# Fitting a minibinder beside the cysteine of TusA

A cysteine sits in a loop at the edge of this binding site, followed by a proline and a helix carrying both greasy and positively charged side chains. The target is a TusA family sulfurtransferase from an unclassified Psychrobacter, and the binder is a helical protein of 63 residues.

Target sequence: MSLSAHTAPTDAQPWLAKLPTEITETLTAPIETFIDGRNLACPMPLLKTKVGLRTVNMGNMLYLLATDPNSQTDIQAFCRQSNLPLYQYTTPNDTTEGFVYHFFILKSQ

Starting binder: SSEVLREFRRLLSYLRERDPSFADRLADRFVEAFEADDPERQRRVIRRFRRDYARKRARRAAQ

Computed backbone of the complex, before any changes:
């Protein structure tokens, strides 16, 4: 696993490992904050993201997981309105039907 | 807390389709009240934005 070259919180690393290497290699900015928003109904993942971004340093990323499909709309709208680059991936949920949505948000403003 | 969050979600969804910048301001103010763990402030934010948006709609309808 080549994720050791990325600066990311320890609890994020198993989740990064589930993504194709090509994807994680294109995420060149450090991941400063990781939010595990799985099993939280919207709007909780959005609220946690807005709180978390306040302490992310310029040029670094916030990494969010969510399982509520409606969080996709929340996060996409937030990033569009805030002019923040958003990178998304979806993986199967290992323990239930459904998906895990991975969001990487670059603090560029 | 669950009831306030549902009200916030409903209002946020409604405003996003009609006035995205107003919806974003709602979310910013609600996050402040959420961080403070202040349910009464959370409710006041929702009331304020409903009232302000109703006033905005009324002004546009009168023009």
């Amino acid at each position: 696993m080549s994720l050791s070259a990325h600066t990311a919180p320890t609890d994020a690393q198993p989740w990064l490992a589930k993504l194709p290497t090509e994807i994680t290699e294109t995420l060149t900015a450090p991941i400063e904050t990781f939010i595990d928003g799985r099993n939280l109904a919207c709007p909780m993942p959005l609220l946690k993201t807005k709180v978390g971004l306040r302490t992310v340093n310029m040029g670094n990323m916030l990494y969010l997981l969510a399982t509520d499909p409606n969080s996709q709309t929340d996060i996409q709208a937030f990033c569009r309105q805030s002019n923040l680059p958003l990178y998304q991936y979806t993986t199967p949920n290992d323990t239930t039907e459904g998906f895990v949505y991975h969001f990487f948000i670059l603090k560029s403003q | 807390s669950s009831e306030v969050l549902r009200e916030f979600r409903r209002l946020l969804s409604y405003l996003r389709e009609r006035d995205p910048s107003f919806a974003d301001r709602l979310a910013d103010r609600f996050v402040e009240a959420f961080e403070a763990d202040d349910p009464e402030r959370q409710r006041r934010v929702i009331r304020r934005f409903r009232r302000d948006y109703a006033r905005k709609r009324a002004r546009r309808a009168a023009q």

All structures and effects here are computational predictions, judged at the interface rather than measured. Each design changes the running best and is compared with it.

## Around Met44 and Leu47 of the target

What do R9M in helix 1 and V31Y and E35K in helix 2 do together?

Prediction: they greatly diminish binding, leaving no reliable pose. Beforehand, binder Arg9 hydrogen-bonds to the backbone of target Cys42, binder Val31 rests on target Leu47 and Lys50, and binder Glu35 pairs with target Arg54. This design cannot separate the changes.

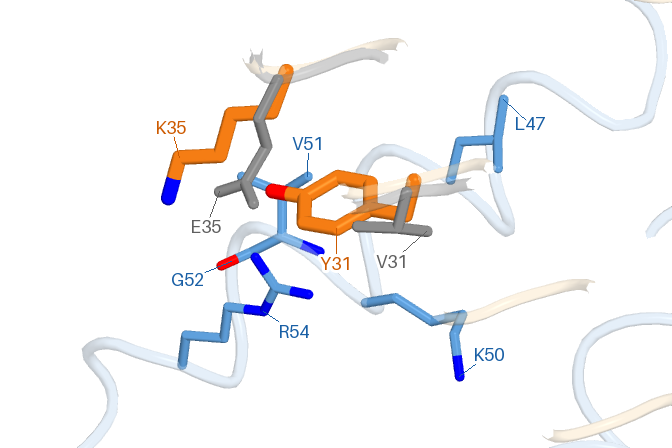
V31Y and E35K overlaid on the earlier pose near target Leu47, Lys50 and Arg54, with old side chains gray, new ones orange and target residues blue. Only one of the repeated predictions is pictured each time, with dashes for its possible hydrogen bonds; the description keeps to bonds found in a majority of the models.

How does L5H, early in helix 1, fare?

Prediction: binding is sharply diminished, and the placement becomes uncertain. Binder Leu5 lies against target Met44, and a polar histidine is probably a poor partner for that greasy side chain.

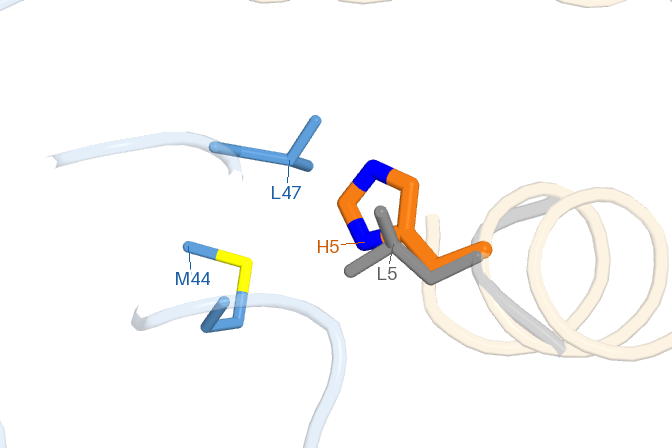
L5H overlaid on the earlier pose near target Met44 and Leu47.

What about L5Y, F34Y and E35M?

Prediction: the trio greatly diminishes binding, with no dependable pose. Binder Leu5 and Phe34 both touch target Met44, so the tyrosines may bring unwelcome hydroxyls to a hydrophobic patch. Methionine also cannot replace Glu35's salt bridge.

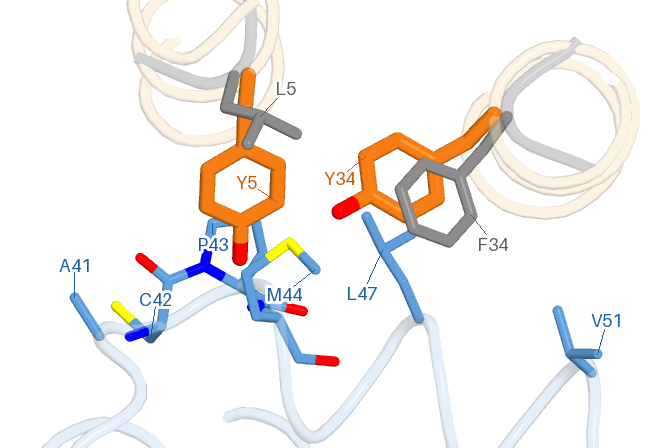
L5Y and F34Y overlaid on the earlier pose near target Pro43, Met44 and Leu47.

## The target's charged side chains

What happens with D24Q in helix 2?

Prediction: a large drop in binding, and no trustworthy pose. Binder Asp24 forms a salt bridge with target Lys50 and touches Gln81. Neutral glutamine gives up that charge pairing, which this design may depend on.

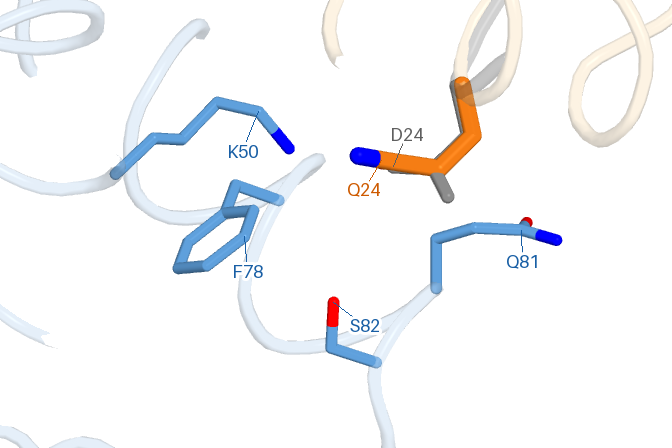
D24Q overlaid on the earlier pose near target Lys50, Gln81 and Ser82.

How does R16H in helix 1 turn out?

Prediction: it diminishes binding severely, and the binder finds no settled position. Binder Arg16 pairs with target Asp74 and lies against Ala77. Histidine, shorter and mostly uncharged, is unlikely to do the same.

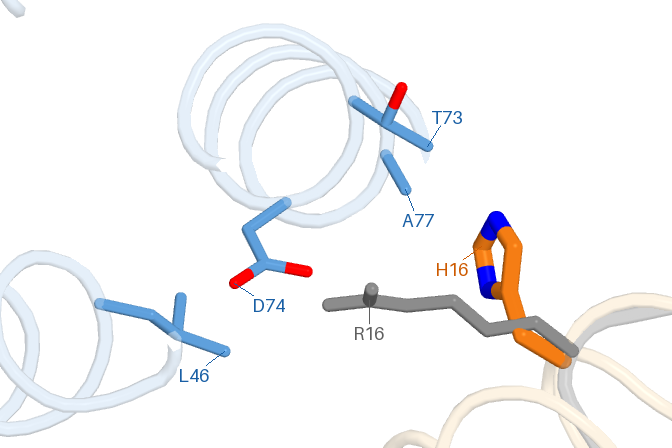
R16H overlaid on the earlier pose near target Asp74 and Ala77.

And P20F, F34L and E35N, all in helix 2?

Prediction: binding is much diminished and the pose is doubtful. Binder Pro20 only grazes target Gln81, whereas Phe34 covers target Met44 and Leu47 and Glu35 pairs with Arg54. Losing the ring or the charge could matter, but neither is isolated.

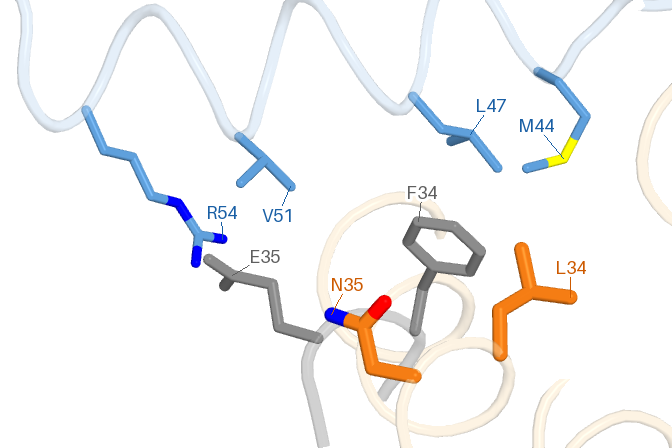
F34L and E35N beside target Met44, Leu47, Val51 and Arg54.

What comes of R9K, E32T and E35I?

Prediction: together they strongly diminish binding, with no clear pose. Lysine keeps binder Arg9's charge but may not reproduce its hold on target Cys42 and Pro43. The other changes strip away acids near target Arg54, though Glu32 makes only glancing contact.

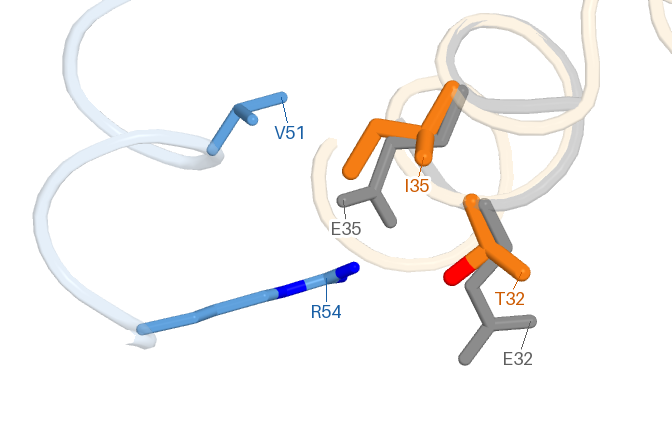
E35I and E32T overlaid on the earlier pose near target Val51 and Arg54.

What does A27S do in helix 2?

Prediction: it boosts binding and becomes the running best. Binder Ala27 simply rests against target Lys50, while serine adds a hydrogen bond to it with little extra bulk. Binder Arg9 also gains a hydrogen bond to the backbone of target Asn70 and contact with Asp74, so the benefit may not be purely local.

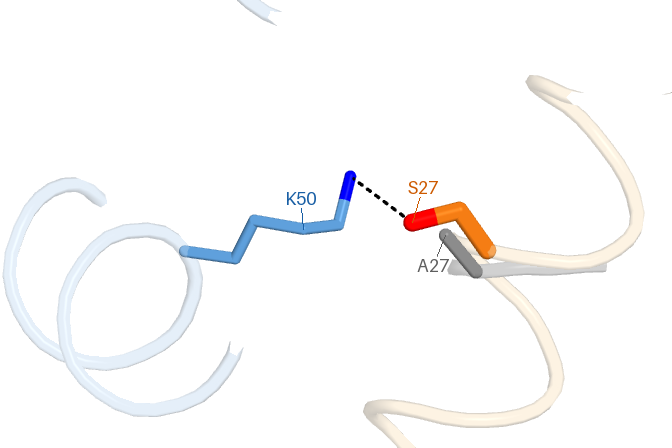
A27S beside target Lys50.

With Ser27 in place, what is the effect of R16K?

Prediction: binding is heavily diminished, and the pose is unreliable. Lysine keeps the positive charge that binder Arg16 offers target Asp74. Since histidine also fares badly, arginine's reach and broad, flat tip seem to matter beyond charge.

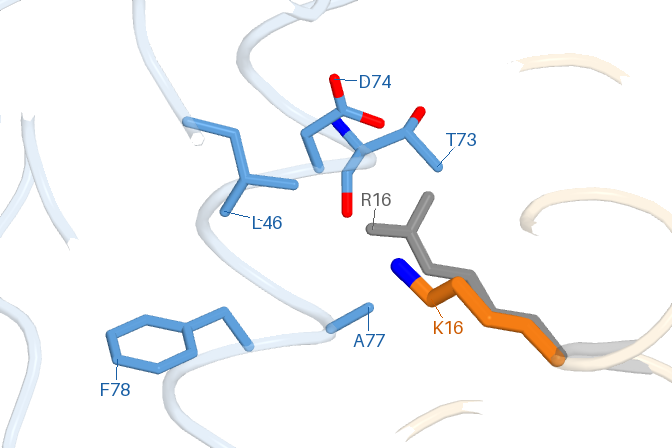
R16K overlaid on the earlier pose near target Asp74 and Ala77.

## Along the binder's second helix

How does V31Y do alone?

Prediction: it greatly diminishes binding, leaving the placement in doubt. Binder Val31 sits against target Lys50, where a tyrosine ring may be too large to fit.

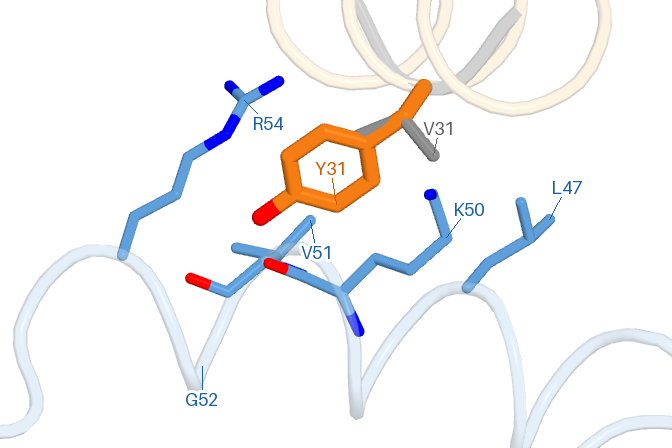
V31Y overlaid on the earlier pose near target Leu47, Lys50 and Val51.

What does D24Q do on the current running best?

Prediction: here it boosts binding, and it is carried forward. In the Ser27 design, binder Asp24 touches target Gln81 but no longer pairs with Lys50. Glutamine keeps that contact and adds a hydrogen bond to target Ser82, although binder Arg9 lets go of target Pro43, Asn70 and Asp74. The reversal probably arises because there is now no salt bridge to sacrifice at position 24.

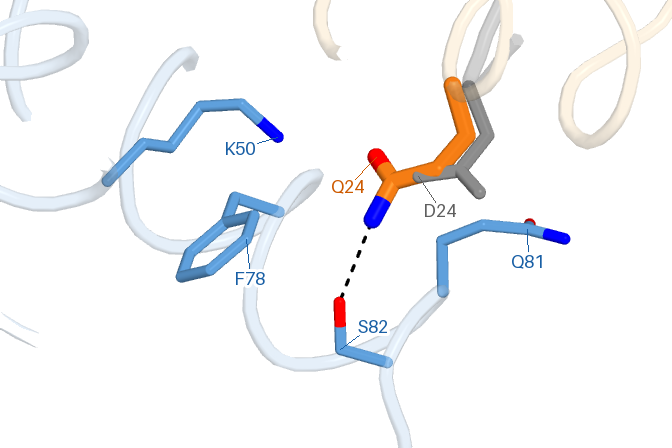
D24Q beside target Lys50, Phe78, Gln81 and Ser82.

What follows from F8M, F30D and V31R?

Prediction: a steep fall in binding, with no credible pose. Binder Phe8, Phe30 and Val31 all touch target Leu47. Removing rings and bringing charges to this hydrophobic cluster plausibly breaks it up, though no single change can be blamed.

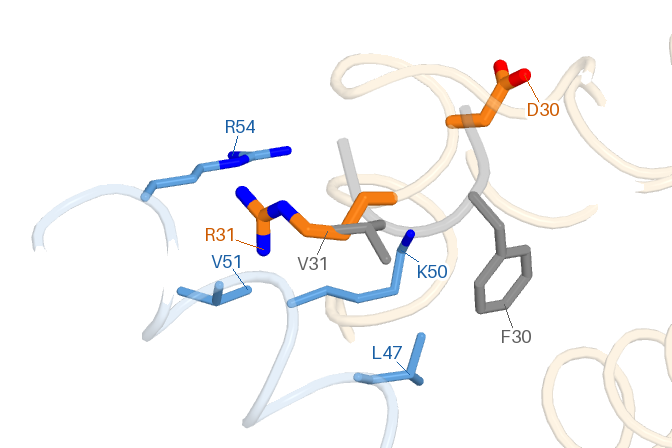
V31R and F30D overlaid on the earlier pose near target Leu47 and Lys50.

## Near Leu46, Arg54 and Asp74 of the target

What about L12E in helix 1?

Prediction: it diminishes binding drastically, and no pose is well supported. Binder Leu12 only brushes target Leu46, so lost contact explains little. A partly buried charge may be the cost.

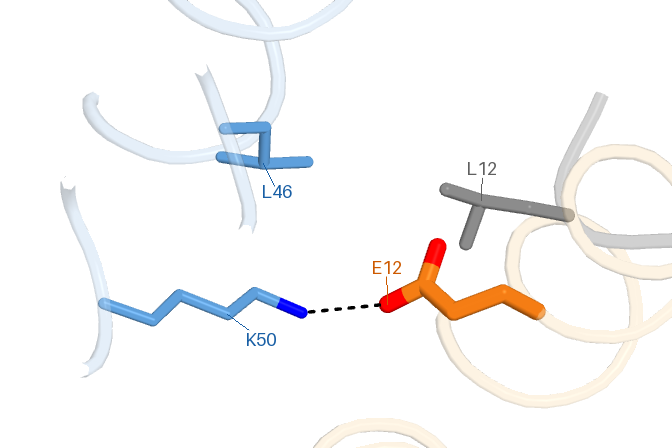
L12E beside target Leu46 and Lys50.

How does E35K fare by itself?

Prediction: binding is greatly diminished. Lysine still touches target Val51, but the salt bridge to target Arg54 gives way to neighboring positive charges, which likely repel. Binder Glu32 pairs with Arg54 instead, apparently without making up the loss, and binder Arg16 loses a hydrogen bond to the backbone of target Asp74.

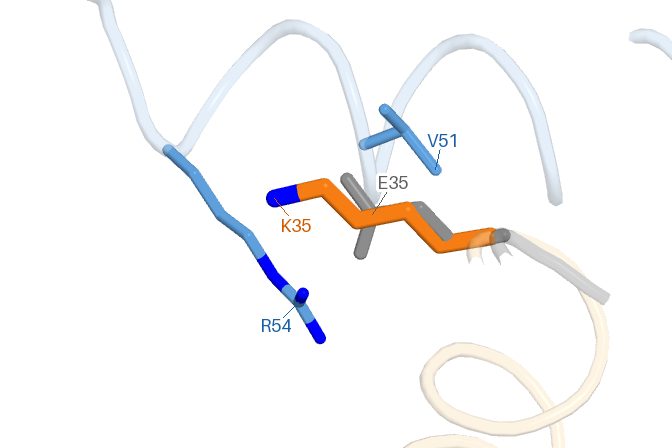
E35K beside target Val51 and Arg54.

What do F8M, R9G and D28W do?

Prediction: they diminish binding by a wide margin, and the pose is uncertain. They remove binder Phe8's ring from target Pro43 and Leu47, Arg9's side chain from Cys42, and Asp28's salt bridge with Lys50. Any of these could be responsible.

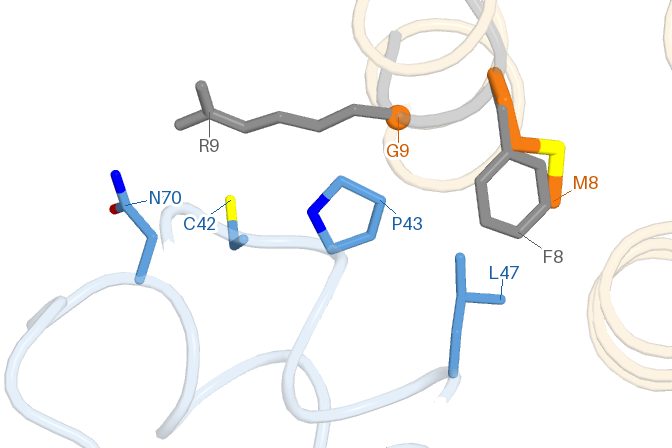
F8M and R9G overlaid on the earlier pose near target Cys42, Pro43 and Leu47.

How do R10D, S13H and S21A turn out?

Prediction: the set boosts binding and becomes the running best. Binder Ser13 has no stable contact, whereas the longer histidine hydrogen-bonds to target Asp74. Position 10 still makes no lasting contact, and position 21 still skims target Gln81. Elsewhere, binder Arg9, Pro20 and Phe34 gain packing on target Pro43, Gln81 and Val51 respectively, while Leu5 leaves Pro43 and Arg16 loses its bond to Asp74's backbone. His13 is a plausible contributor, but the credit belongs to the set.

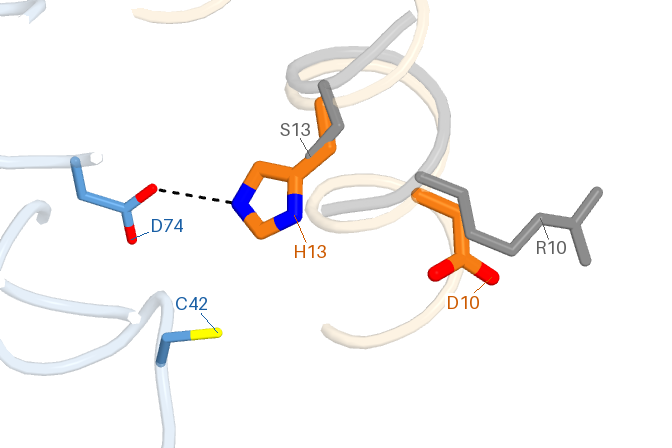
S13H and R10D with target Cys42 and Asp74.

## The binder's periphery

What does S2A do at the start of helix 1?

Prediction: binding is essentially unchanged, and the running best stays. Neither side chain keeps steady contact with the target.

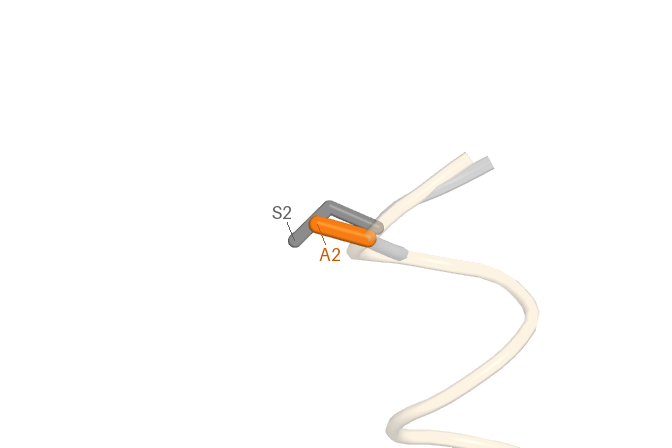
S2A, with no target residue close enough to draw.

And Q42M, in the binder's helix 3?

Prediction: binding holds about level, so the change is not kept. Like glutamine, methionine finds no lasting partner on the target.

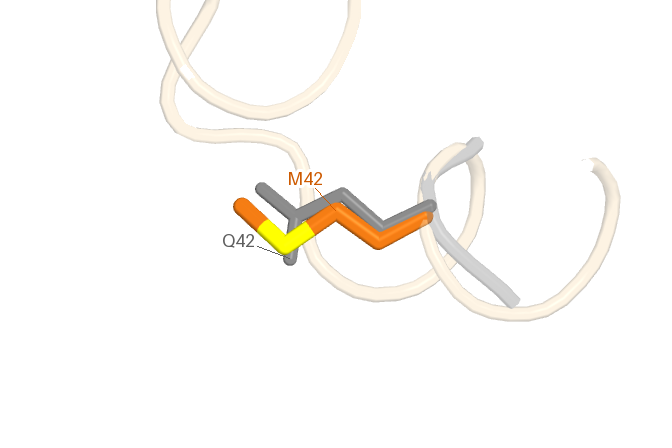
Q42M, with no target residue near enough to show.

What is the effect of A36P in helix 2?

Prediction: it greatly diminishes binding. Binder Ala36 has no steady contact, and proline gains packing on target Val51 and Arg54. However, binder Arg16 loses its salt bridge with target Asp74, and Pro20 leaves Gln81. Proline cannot donate a backbone hydrogen bond, so it may distort the helix and shift the binder.

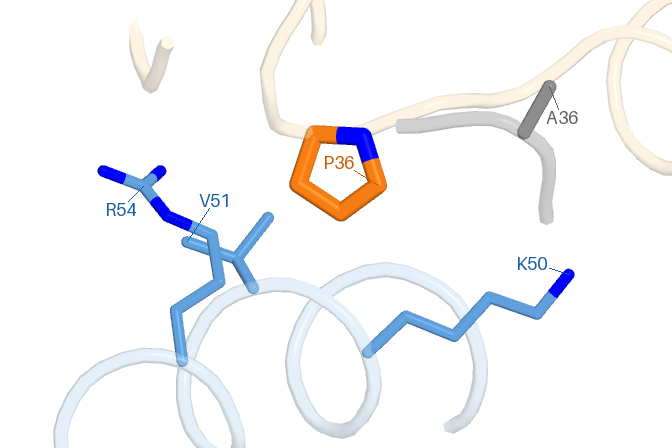
A36P near target Lys50, Val51 and Arg54, with the old binder overlaid on the new pose.

## What the target asks of a binder

The best design overall carries R10D, S13H, S21A, D24Q and A27S. It is predicted to bind far better than the starting design, and its modelled interface is confident.

Final binder: SSEVLREFRDLLHYLRERDPAFAQRLSDRFVEAFEADDPERQRRVIRRFRRDYARKRARRAAQ

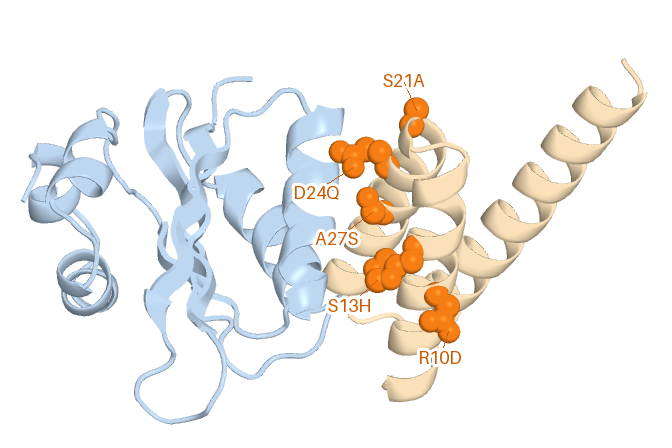
The final complex, with the target pale blue, the binder pale orange and side chains that differ from the start as orange spheres.

The predictions favor a hydrophobic center, with binder Phe8, Phe30, compact Val31 and Phe34 gathered around target Leu47 and reaching Pro43, Met44 and Val51. Binder Arg9 covers target Cys42 and Pro43. Arg9 and the phenylalanines are only changed in combinations, so their individual importance is less certain.

Around that center, the predictions favor matched polar partners. Target Asp74 takes arginine at binder position 16, joined by histidine at 13. Target Lys50 takes a small hydrogen-bonding serine at 27 and an acid at 28, and target Arg54 takes an acid at 35. Glutamine at 24 reaches target Ser82, but is favored only with Ser27 in place.

They disfavor polar replacements for binder Leu5 and Leu12, bulk at 31, a positive charge at 35, proline at 36, and trading Arg16 for histidine or even lysine.